Scientist: The middle of this site has an aspartate jutting from a helix, with the nanobody's CDR2 wrapped around it. The target is Rof, a transcriptional antiterminator from Leptolyngbya.

Target: MQPYQPIRCDLYDELVLLAMRHQSCTIVYQDAAHQKIVLEAQIVDVYSQNKQEFLRLQSGTILRLDTLVQVNQLKFKDGSGDFGNF

Starting nanobody: QVQLVESGGGLVQPGGRLRLSCAASGFTFPISLMQWYRQSPGTERELVAAITSRSGITDYGDSVKGRFTISRDNAKTTVYLEMNSLKPEDTATYYCSAWVKGRNYWGRGTQVTVSS

The two are predicted to dock like this:
């Protein structure tokens, strides 16, 4: 597992707002096999632990924030190449 | 012990202005966002304004957009609500809230009354 790479502070804050608003989101992230997973879920918390940052979904699923590729229209990272956000 | 202490409420005429303050203390985990909510008798609490801790992203309820401004001090432990062009429908108890670890923590509220 790679060392945690912090996301931008404004992207973190956008996730916090989505969680506070109880919005269902389209979430794209990369799993351990570097495959993109797409799901629809509600974020219920965004938090820091052991110098890493996570979100928790309503299902109980926990994602480290540096695995995120996109949430709704917010672009985070494409682990396989360049992003559309230049 | 966590505390959220609101101040600055009062009686004001329509078209007037007020500034509310909320001081947060005693939190052992970082506050992710601070908010103002309001509640009139017989209604549910509604969001008035929110400001995020890291980048200061703001959000406003539709009925107050353009009239109210949320801000914070440099230490990010005090938030303010500047309320301009006040209307009788803004009459409510205003509550400060801190979002921490997926939970809201609430102050006791401060009363704002807009009446001629």
């Amino acid at each position: 597992m790679q060392p945690y790479q912090p996301i931008r502070c404004d992207l973190y804050d956008e996730l916090v707002l989505l969680a506070m608003r109880h919005q269902s989101c389209t979430i794209v992230y990369q799993d351990a096999a570097h495959q993109k997973i797409v799901l629809e879920a509600q974020i219920v918390d965004v938090y820091s632990q052991n110098k890493q940052e996570f979100l928790r979904l309503q299902s109980g699923t926990i994602l480290r924030l540096d695995t995120l590729v996109q949430v709704n229209q917010l672009k985070f990272k494409d682990g396989s190449g360049d992003f559309g956000n230049f | 012990q966590v505390q959220l202490v609101e101040s600055g409420g009062g009686l004001v005429q329509p078209g007037g202005r007020l500034r509310l303050s909320c001081a947060a203390s005693g939190f052992t985990f970082p506050i992710s966002l601070m908010q103002w909510y309001r509640q009139s008798p017989g209604t549910e609490r509604e969001l008035v304004a929110a400001i995020t801790s890291r980048s200061g992203i703001t959000d406003y309820g539709d009925s107050v957009k353009g009239r109210f401004t949320i801000s914070r001090d440099n230490a990010k432990t005090t938030v303010y609500l500047e309320m301009n062009s006040l209307k009788p429908e803004d009459t409510a108890t205003y509550y400060c809230s801190a979002w921490v670890k997926g939970r809201n923590y609430w102050g006791r509220g401060t009363q704002v009354t807009v009446s001629s």

Numbering runs sequentially along each chain, with no antibody scheme. How do the two fit together?

Colleague: All the structures and binding effects here are predictions; nothing is measured. That aspartate is the target's Asp13, flanked by the acidic Asp10 and Glu14. Further along the helix come the hydrophobic Val16, Leu17, Ala19 and Met20, then Arg21. Neighboring strands supply Asp45, Tyr47 and Glu53. The binder's CDR2 covers the acidic stretch, CDR1 meets the hydrophobic patch, and CDR3 runs from that patch to Asp45. Every mutation is in the binder and is made on the template, meaning the best design so far.

Scientist: Take Leu33→Phe/Ile57→Val. Leu33 rests on the target's Val16 and Met20, and Ile57 on Asp10, Asp13, Glu14 and Leu17. Would you keep this mutant or drop it?

Colleague: Drop it; predicted binding suffers badly. No reliable pose emerges, so there are no new contacts to read. A phenyl ring may be too bulky against the helix, but the shorter valine could share the blame.

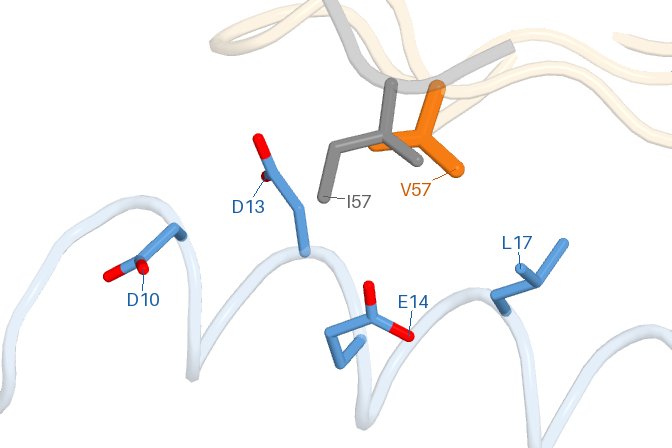
Ile57→Val beside the target's Asp10, Asp13, Glu14 and Leu17, with the old side chain gray, the new one orange and target residues blue. These views use one predicted model apiece and draw its polar contacts as dashes; a bond that most other predictions lack is treated as absent in the text.

Scientist: In CDR3, Trp99 lies on the target's Val16, Ala19 and Met20, while the Gly102 backbone hydrogen-bonds to Asp45. How does Trp99→Tyr/Gly102→His compare with the template?

Colleague: Its predicted affinity falls far short. Both new residues hydrogen-bond to Asp45, and His102 reaches Tyr47, but Tyr99 keeps only Met20 of the hydrophobic patch. The binder's Ser32 and Gln35 also lose Val16 and Met20, respectively. Polar bonds probably cannot repay that lost packing.

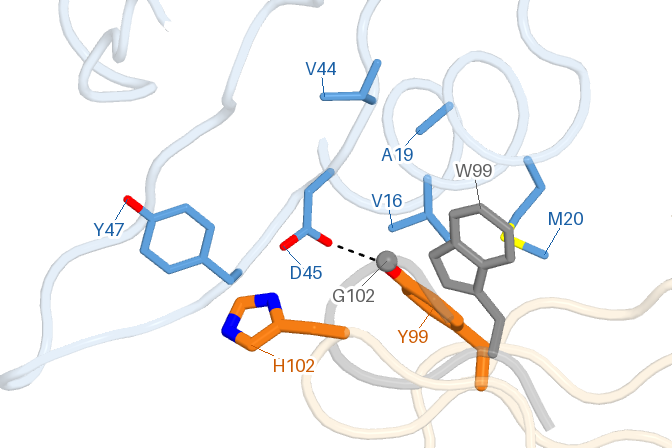
Trp99→Tyr/Gly102→His near the target's Val16, Ala19, Met20, Asp45 and Tyr47.

Scientist: Ser53 only grazes the target's Asp13, while Ile57 spans Asp10 to Leu17. Does Ser53→Arg/Ile57→Thr hold on as well?

Colleague: No, much less well in the prediction. Arg53 forms no salt bridge, Thr57 hardly reaches the helix, and the binder's Arg54 stops packing on Asp13. Positive charge near an acid seems to offer little unless the geometry lets them pair.

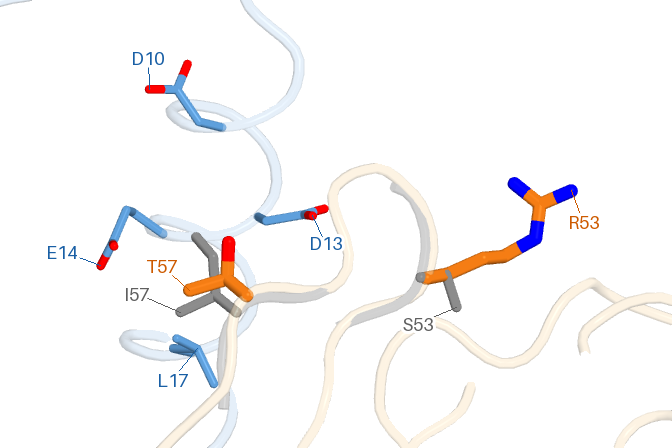
Ser53→Arg/Ile57→Thr with the target's Asp10, Asp13, Glu14 and Leu17.

Scientist: Thr52 hydrogen-bonds to the target's Asp13 and packs against it and Leu17; Trp99 covers the hydrophobic patch. Is Thr52→Ser/Trp99→Glu an improvement?

Colleague: No, it's predicted to be a large step backward, with no dependable pose. Glutamate would bring a charge onto hydrophobic surface near Asp45, and serine lacks threonine's methyl group. Either could hurt.

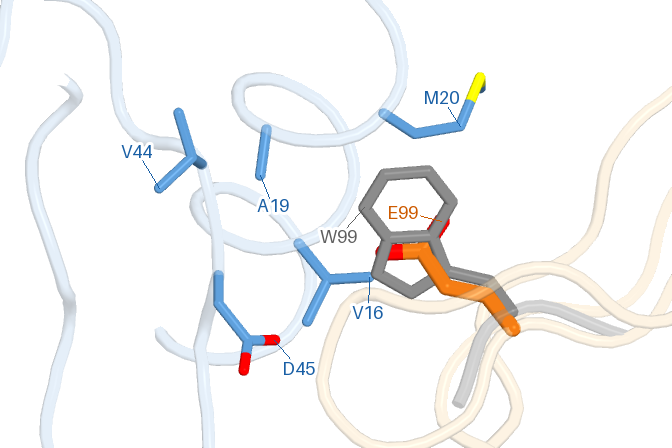
Trp99→Glu, laid onto the template's pose, near the target's Val16, Ala19, Met20 and Asp45.

Scientist: Ile57→Leu/Lys101→Arg changes the residue lying across the target's Asp10, Asp13, Glu14 and Leu17, plus a lysine that skims Asp45. Keep or drop?

Colleague: Keep it; predicted binding improves, and this becomes the template. Leu57 retains those contacts except Asp10, Arg101 still only skims Asp45, and the binder's Gln35 loses Met20. The contacts don't explain the gain, though leucine's shape may suit the helix better.

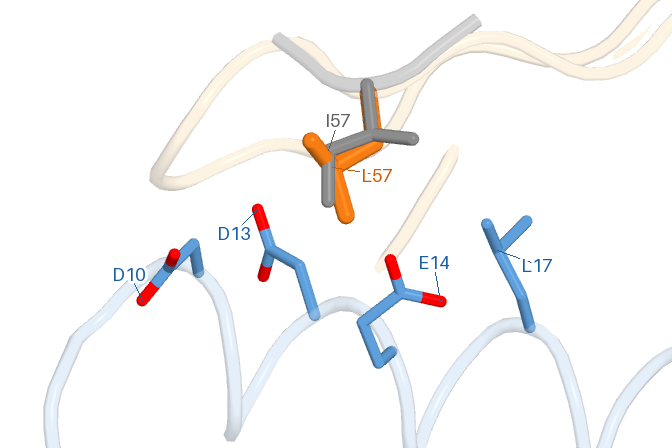
Ile57→Leu against the target's Asp10, Asp13, Glu14 and Leu17.

Scientist: Ser55 packs on the target's Asp10 and hydrogen-bonds to its backbone, and Asp59 forms a salt bridge with Arg21. How does Ser55→Ala/Asp59→Asn compare with the new template?

Colleague: It falls short in predicted affinity. Ala55 keeps the packing and its own backbone bond to Asp13 but has no hydroxyl for Asp10, and neutral Asn59 scarcely meets Arg21. Those two polar losses likely outweigh a new contact between the binder's Arg101 and Tyr47.

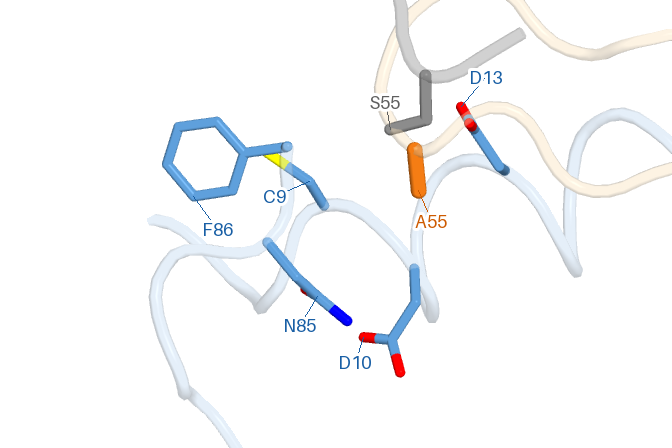
Ser55→Ala near the target's Cys9, Asp10 and Asp13.

Scientist: Leu33 touches the target's Val16 and Met20, and Leu57 touches Asp13, Glu14 and Leu17. Does Leu33→Ile/Leu57→Val hold on as well?

Colleague: No, its predicted hold is far weaker. Ile33 adds Leu17, but Val57 loses Glu14 and the binder's Ser32 leaves Val16. Both new side chains branch next to the backbone, which may shift how the loops sit.

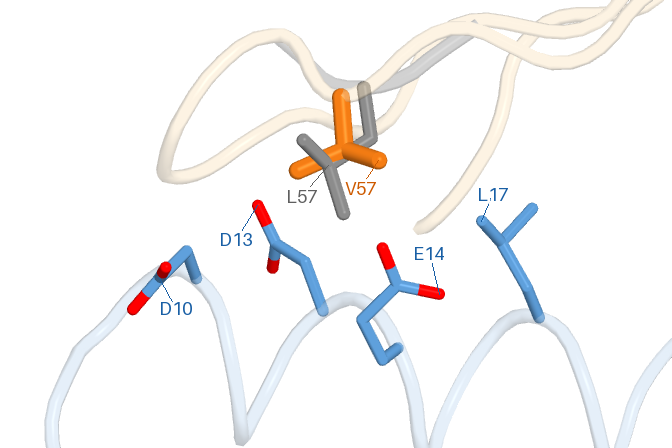
Leu57→Val beside the target's Asp10, Asp13, Glu14 and Leu17.

Scientist: Arg54 packs on the target's Cys9, Tyr12 and Asp13, hydrogen-bonds to Ser48 and forms a salt bridge with Glu53. Pair it with Leu33, over Val16 and Met20: is Leu33→Met/Arg54→Tyr an improvement?

Colleague: No, the prediction is much worse. Tyr54 preserves the packing and a backbone bond to Asp13, but loses Ser48 and Glu53. Met33 adds Leu17. The missing positive charge is a plausible cause, although methionine may also crowd the helix.

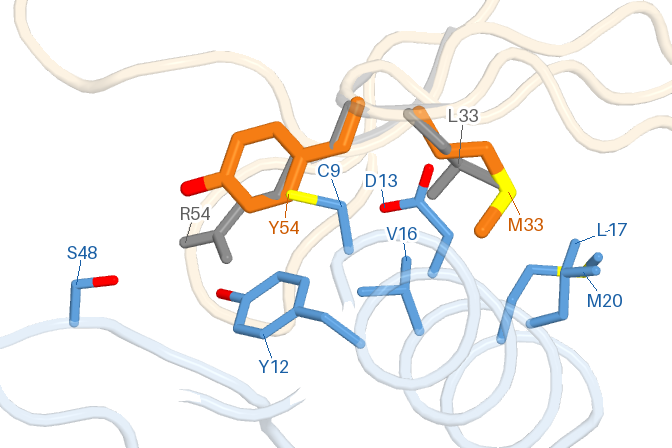
Leu33→Met/Arg54→Tyr among the target's Cys9, Tyr12, Asp13, Val16, Leu17, Met20 and Ser48.

Scientist: What about Ser55→Tyr/Trp99→Tyr? Ser55 bonds to the target's Asp10 backbone, and in this template Trp99 rests on Val16 and Ala19. Would you keep it?

Colleague: Drop it; computed binding deteriorates sharply. Tyr55 packs on Asp10 and Asp13 but forfeits the Asp10 bond, and the binder's Arg54 loses its packing on Asp13. Tyr99 trades the hydrophobic patch for a bond to the Val44 backbone. Again, tyrosine looks a poor substitute for tryptophan's broad ring.

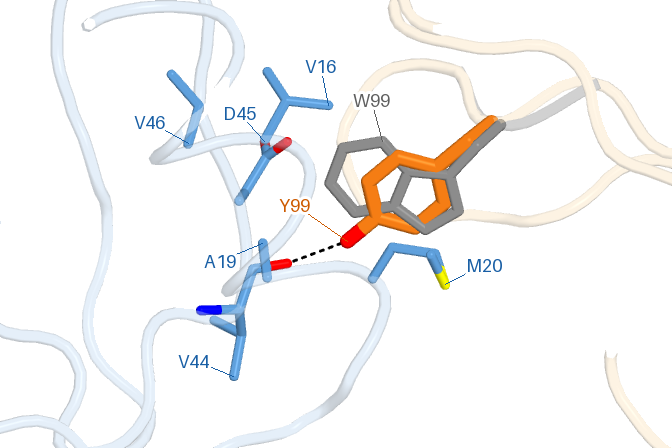
Trp99→Tyr near the target's Val16, Ala19, Met20 and Val44.

Scientist: Ser55 sits against the target's Asp10, and Leu57 against Asp13, Glu14 and Leu17. Where does Ser55→His/Leu57→Glu stand relative to the template?

Colleague: Far below it in predicted affinity, with no trustworthy pose. Glu57 would face a cluster of acids, so repulsion is likely, and histidine may not fit where serine does.

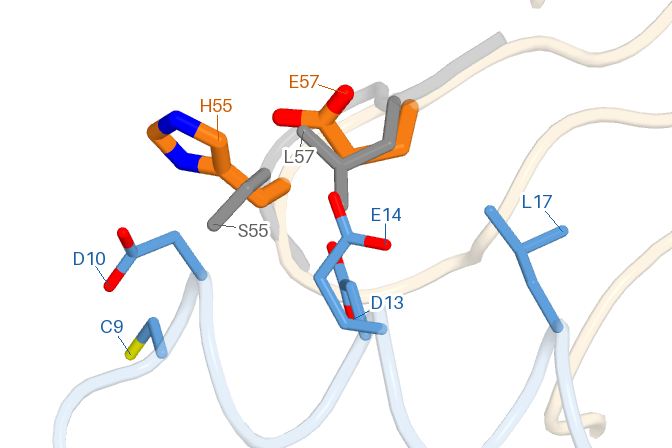
Ser55→His/Leu57→Glu by the target's Asp10, Asp13, Glu14 and Leu17.

Scientist: Thr52 contacts the target's Asp13 and Leu17, whereas Ser53 only brushes Asp13. Does Thr52→Gly/Ser53→Leu bind as well?

Colleague: No, it's expected to bind much less well. Neither new residue really engages Asp13, and the binder's Arg54 stops packing on it. The binder's Leu33 gains Leu17 and Gln35 regains Met20, but these apparently cannot make up for the looser grip on the aspartate.

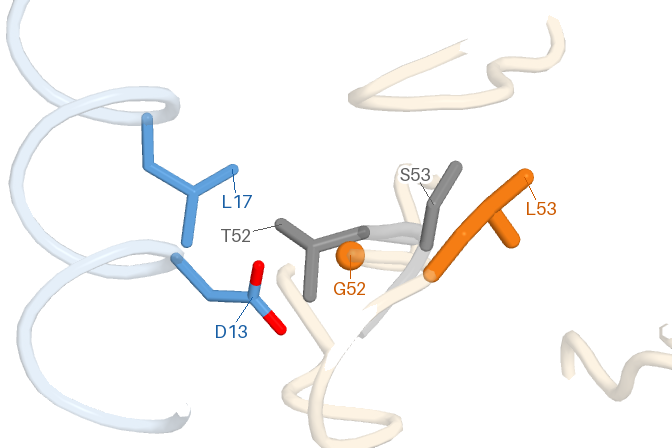
Thr52→Gly/Ser53→Leu next to the target's Asp13 and Leu17.

Scientist: Thr52→Ile/Arg101→Gln replaces that hydrogen-bond donor to the target's Asp13, along with the arginine at the edge of Asp45. Is it an improvement?

Colleague: No, it's a big predicted setback, and the pose is too uncertain to read. Isoleucine would put hydrocarbon against a carboxylate where there was a hydroxyl, while glutamine removes a positive charge near another acid.

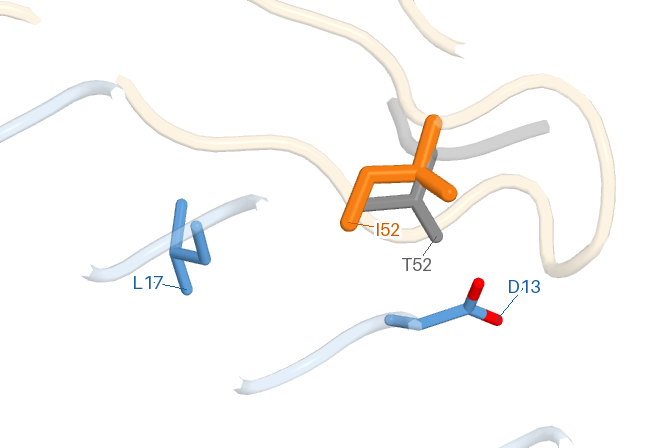
Thr52→Ile beside the target's Asp13 and Leu17.

Scientist: Thr52 and Ser55 offer their hydroxyls to the target's Asp13 and the Asp10 backbone, respectively. Keep or drop Thr52→Ser/Ser55→His?

Colleague: Drop it; predicted binding is far poorer, with no convincing pose. Both new residues can donate hydrogen bonds, so size and shape probably matter too. Each also appears in an earlier mutant that lacks a clear pose, which leaves the cause unresolved.

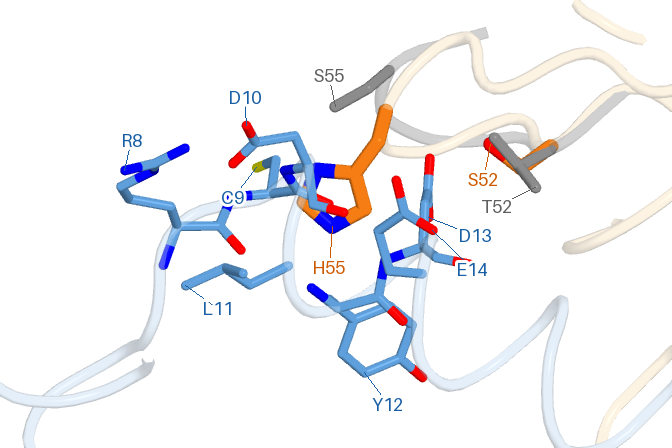
Thr52→Ser/Ser55→His, laid onto the template's pose, along the target's Cys9, Asp10, Tyr12, Asp13 and Glu14.

Scientist: Thr52 and Leu57 both touch the target's Asp13 and Leu17, and Leu57 also reaches Glu14. How does Thr52→Ala/Leu57→Val compare?

Colleague: It trails the template in predicted affinity, though less severely than the other position 52 mutants so far. Ala52 packs on Asp13 but loses the hydrogen bond and Leu17, and the binder's Arg54 loses its Asp13 packing. Val57 keeps leucine's contacts and adds Asp10, and other binder residues gain Cys9, Leu17 and Met20. The lost bond may matter more than the extra packing.

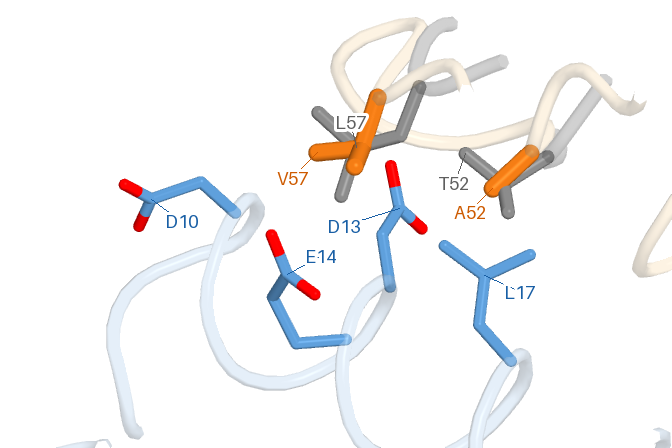
Thr52→Ala/Leu57→Val with the target's Asp10, Asp13, Glu14 and Leu17.

Scientist: Leu33 leans on the target's Val16 and Met20, and Gly56 lies just within reach of Asp13. Does Leu33→Ala/Gly56→Pro hold on as well?

Colleague: Yes, and it's predicted to hold even better, so both mutations join the template. Ala33 keeps only Met20, the binder's Gln35 returns to Met20, and Pro56 makes little contact. A small residue at 33 may let the helix settle closer, consistent with the poor showing of the phenylalanine, isoleucine and methionine mutants. Proline may stiffen CDR2. Their contributions can't be separated.

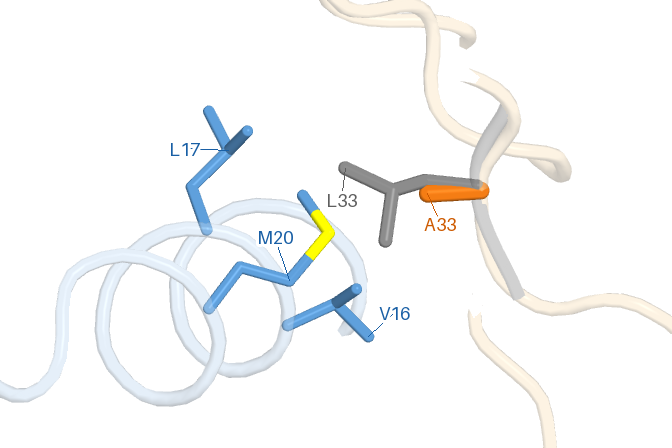
Leu33→Ala facing the target's Val16, Leu17 and Met20.

Scientist: In this template, Arg54 lies along the target's Cys9, Tyr12 and Asp13 and pairs with Glu53, while Leu57 covers Asp13, Glu14 and Leu17. Is Arg54→Trp/Leu57→Met an improvement?

Colleague: No, it's a major step backward in the prediction. Trp54 keeps the packing, Met57 adds Asp10, and the binder's Ser55 now packs on Asp13. The Glu53 salt bridge is the evident loss, suggesting that bulk cannot replace charge here.

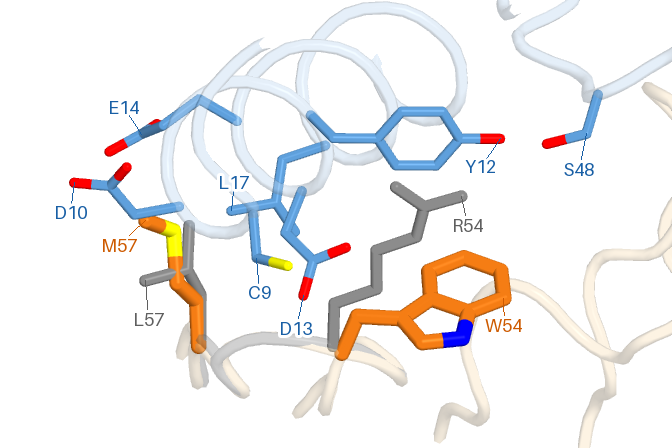
Arg54→Trp/Leu57→Met among the target's Cys9, Asp10, Tyr12, Asp13, Glu14 and Leu17.

Scientist: Thr52→Lys/Arg54→Met changes the residues whose side chains bond to the target's Asp13 and Glu53. Would you keep it or drop it?

Colleague: Drop it; expected binding suffers greatly, and no pose is credible. The loop's net charge is unchanged, but lysine is probably too long for threonine's place, and methionine cannot form a salt bridge.

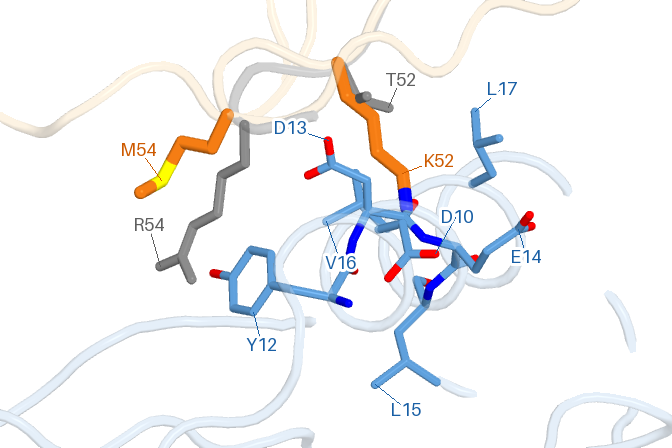
Thr52→Lys/Arg54→Met, laid onto the template's pose, near the target's Asp10, Tyr12, Asp13, Glu14 and Leu17.

Scientist: Thr52 still bonds to the target's Asp13; Ser55 now packs on Asp10 and bonds to Asp13 through its backbone only. How does Thr52→Ile/Ser55→Ala measure up?

Colleague: Its predicted affinity is far below the template's, without a settled pose. Ala55 allows a pose in an earlier mutant, whereas neither Ile52 mutant has one, so I suspect the isoleucine more.

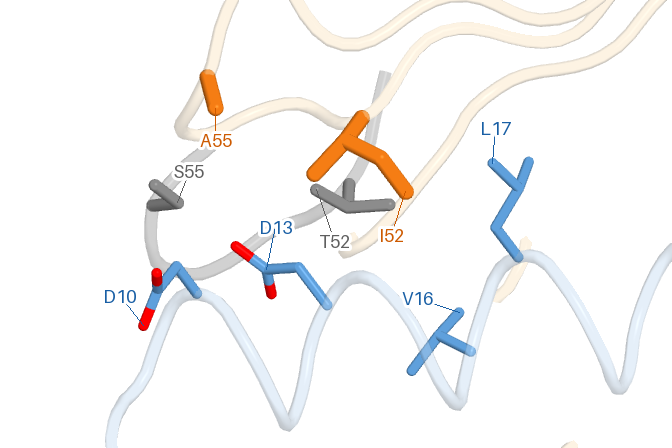
Thr52→Ile/Ser55→Ala by the target's Asp10, Asp13, Val16 and Leu17.

Scientist: Arg54 pairs with the target's Glu53, and in this template Arg101 forms a salt bridge with Asp45 and packs on Tyr47. Does Arg54→Ile/Arg101→Gln hold on as well?

Colleague: No, its modelled hold is much weaker. Ile54 still packs on Cys9, Tyr12 and Asp13, but Gln101 only grazes Asp45, and the binder's Ser55 leaves Asp10. Both salt bridges vanish, which likely explains much of the decline.

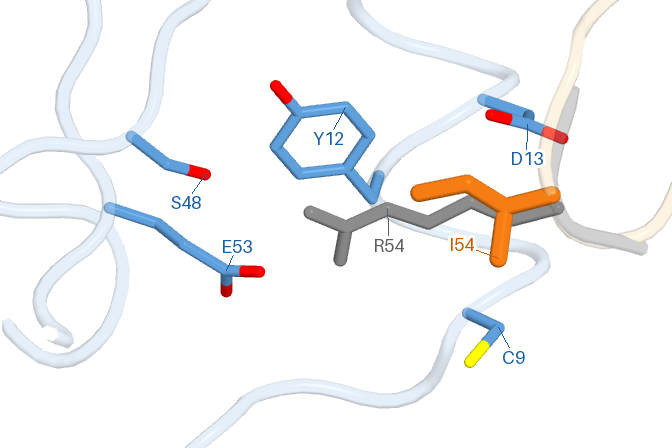
Arg54→Ile near the target's Cys9, Tyr12, Asp13, Ser48 and Glu53.

Scientist: Which design comes out best overall?

Colleague: The one carrying Leu33→Ala/Gly56→Pro/Ile57→Leu/Lys101→Arg. Its predicted binding is far better than the starting nanobody's, and its interface is modelled with confidence.

Final nanobody: QVQLVESGGGLVQPGGRLRLSCAASGFTFPISAMQWYRQSPGTERELVAAITSRSPLTDYGDSVKGRFTISRDNAKTTVYLEMNSLKPEDTATYYCSAWVRGRNYWGRGTQVTVSS

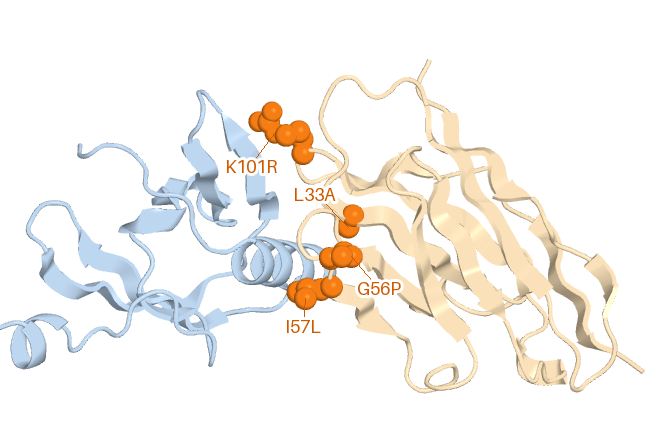
The whole final complex, with the target pale blue, the binder pale orange and side chains that differ from the start as orange spheres.

Scientist: So what does this target want from a binder?

Colleague: Every mutant changes two residues, so the preferences at single positions are inferences. Around the target's Asp13, the predictions favor threonine at binder position 52, with a hydroxyl for the aspartate and a methyl for packing, and a small serine at 55. They favor leucine at 57, against Glu14 and Leu17, and accommodate proline at 56.

For the target's Val16, Ala19 and Met20, they favor the broad ring of the binder's Trp99, with a small alanine at 33 and further packing from Ser32 and Gln35. Around the rim they favor matched charges: the binder's Arg54 with Glu53, Arg101 with Asp45, and Asp59 with Arg21. The binder's Gly102 adds a backbone bond to Asp45.

The predictions argue against bulky residues at 33, 52 and 55, acids at 57 or 99, and giving up a salt bridge or the Thr52 hydrogen bond for extra packing.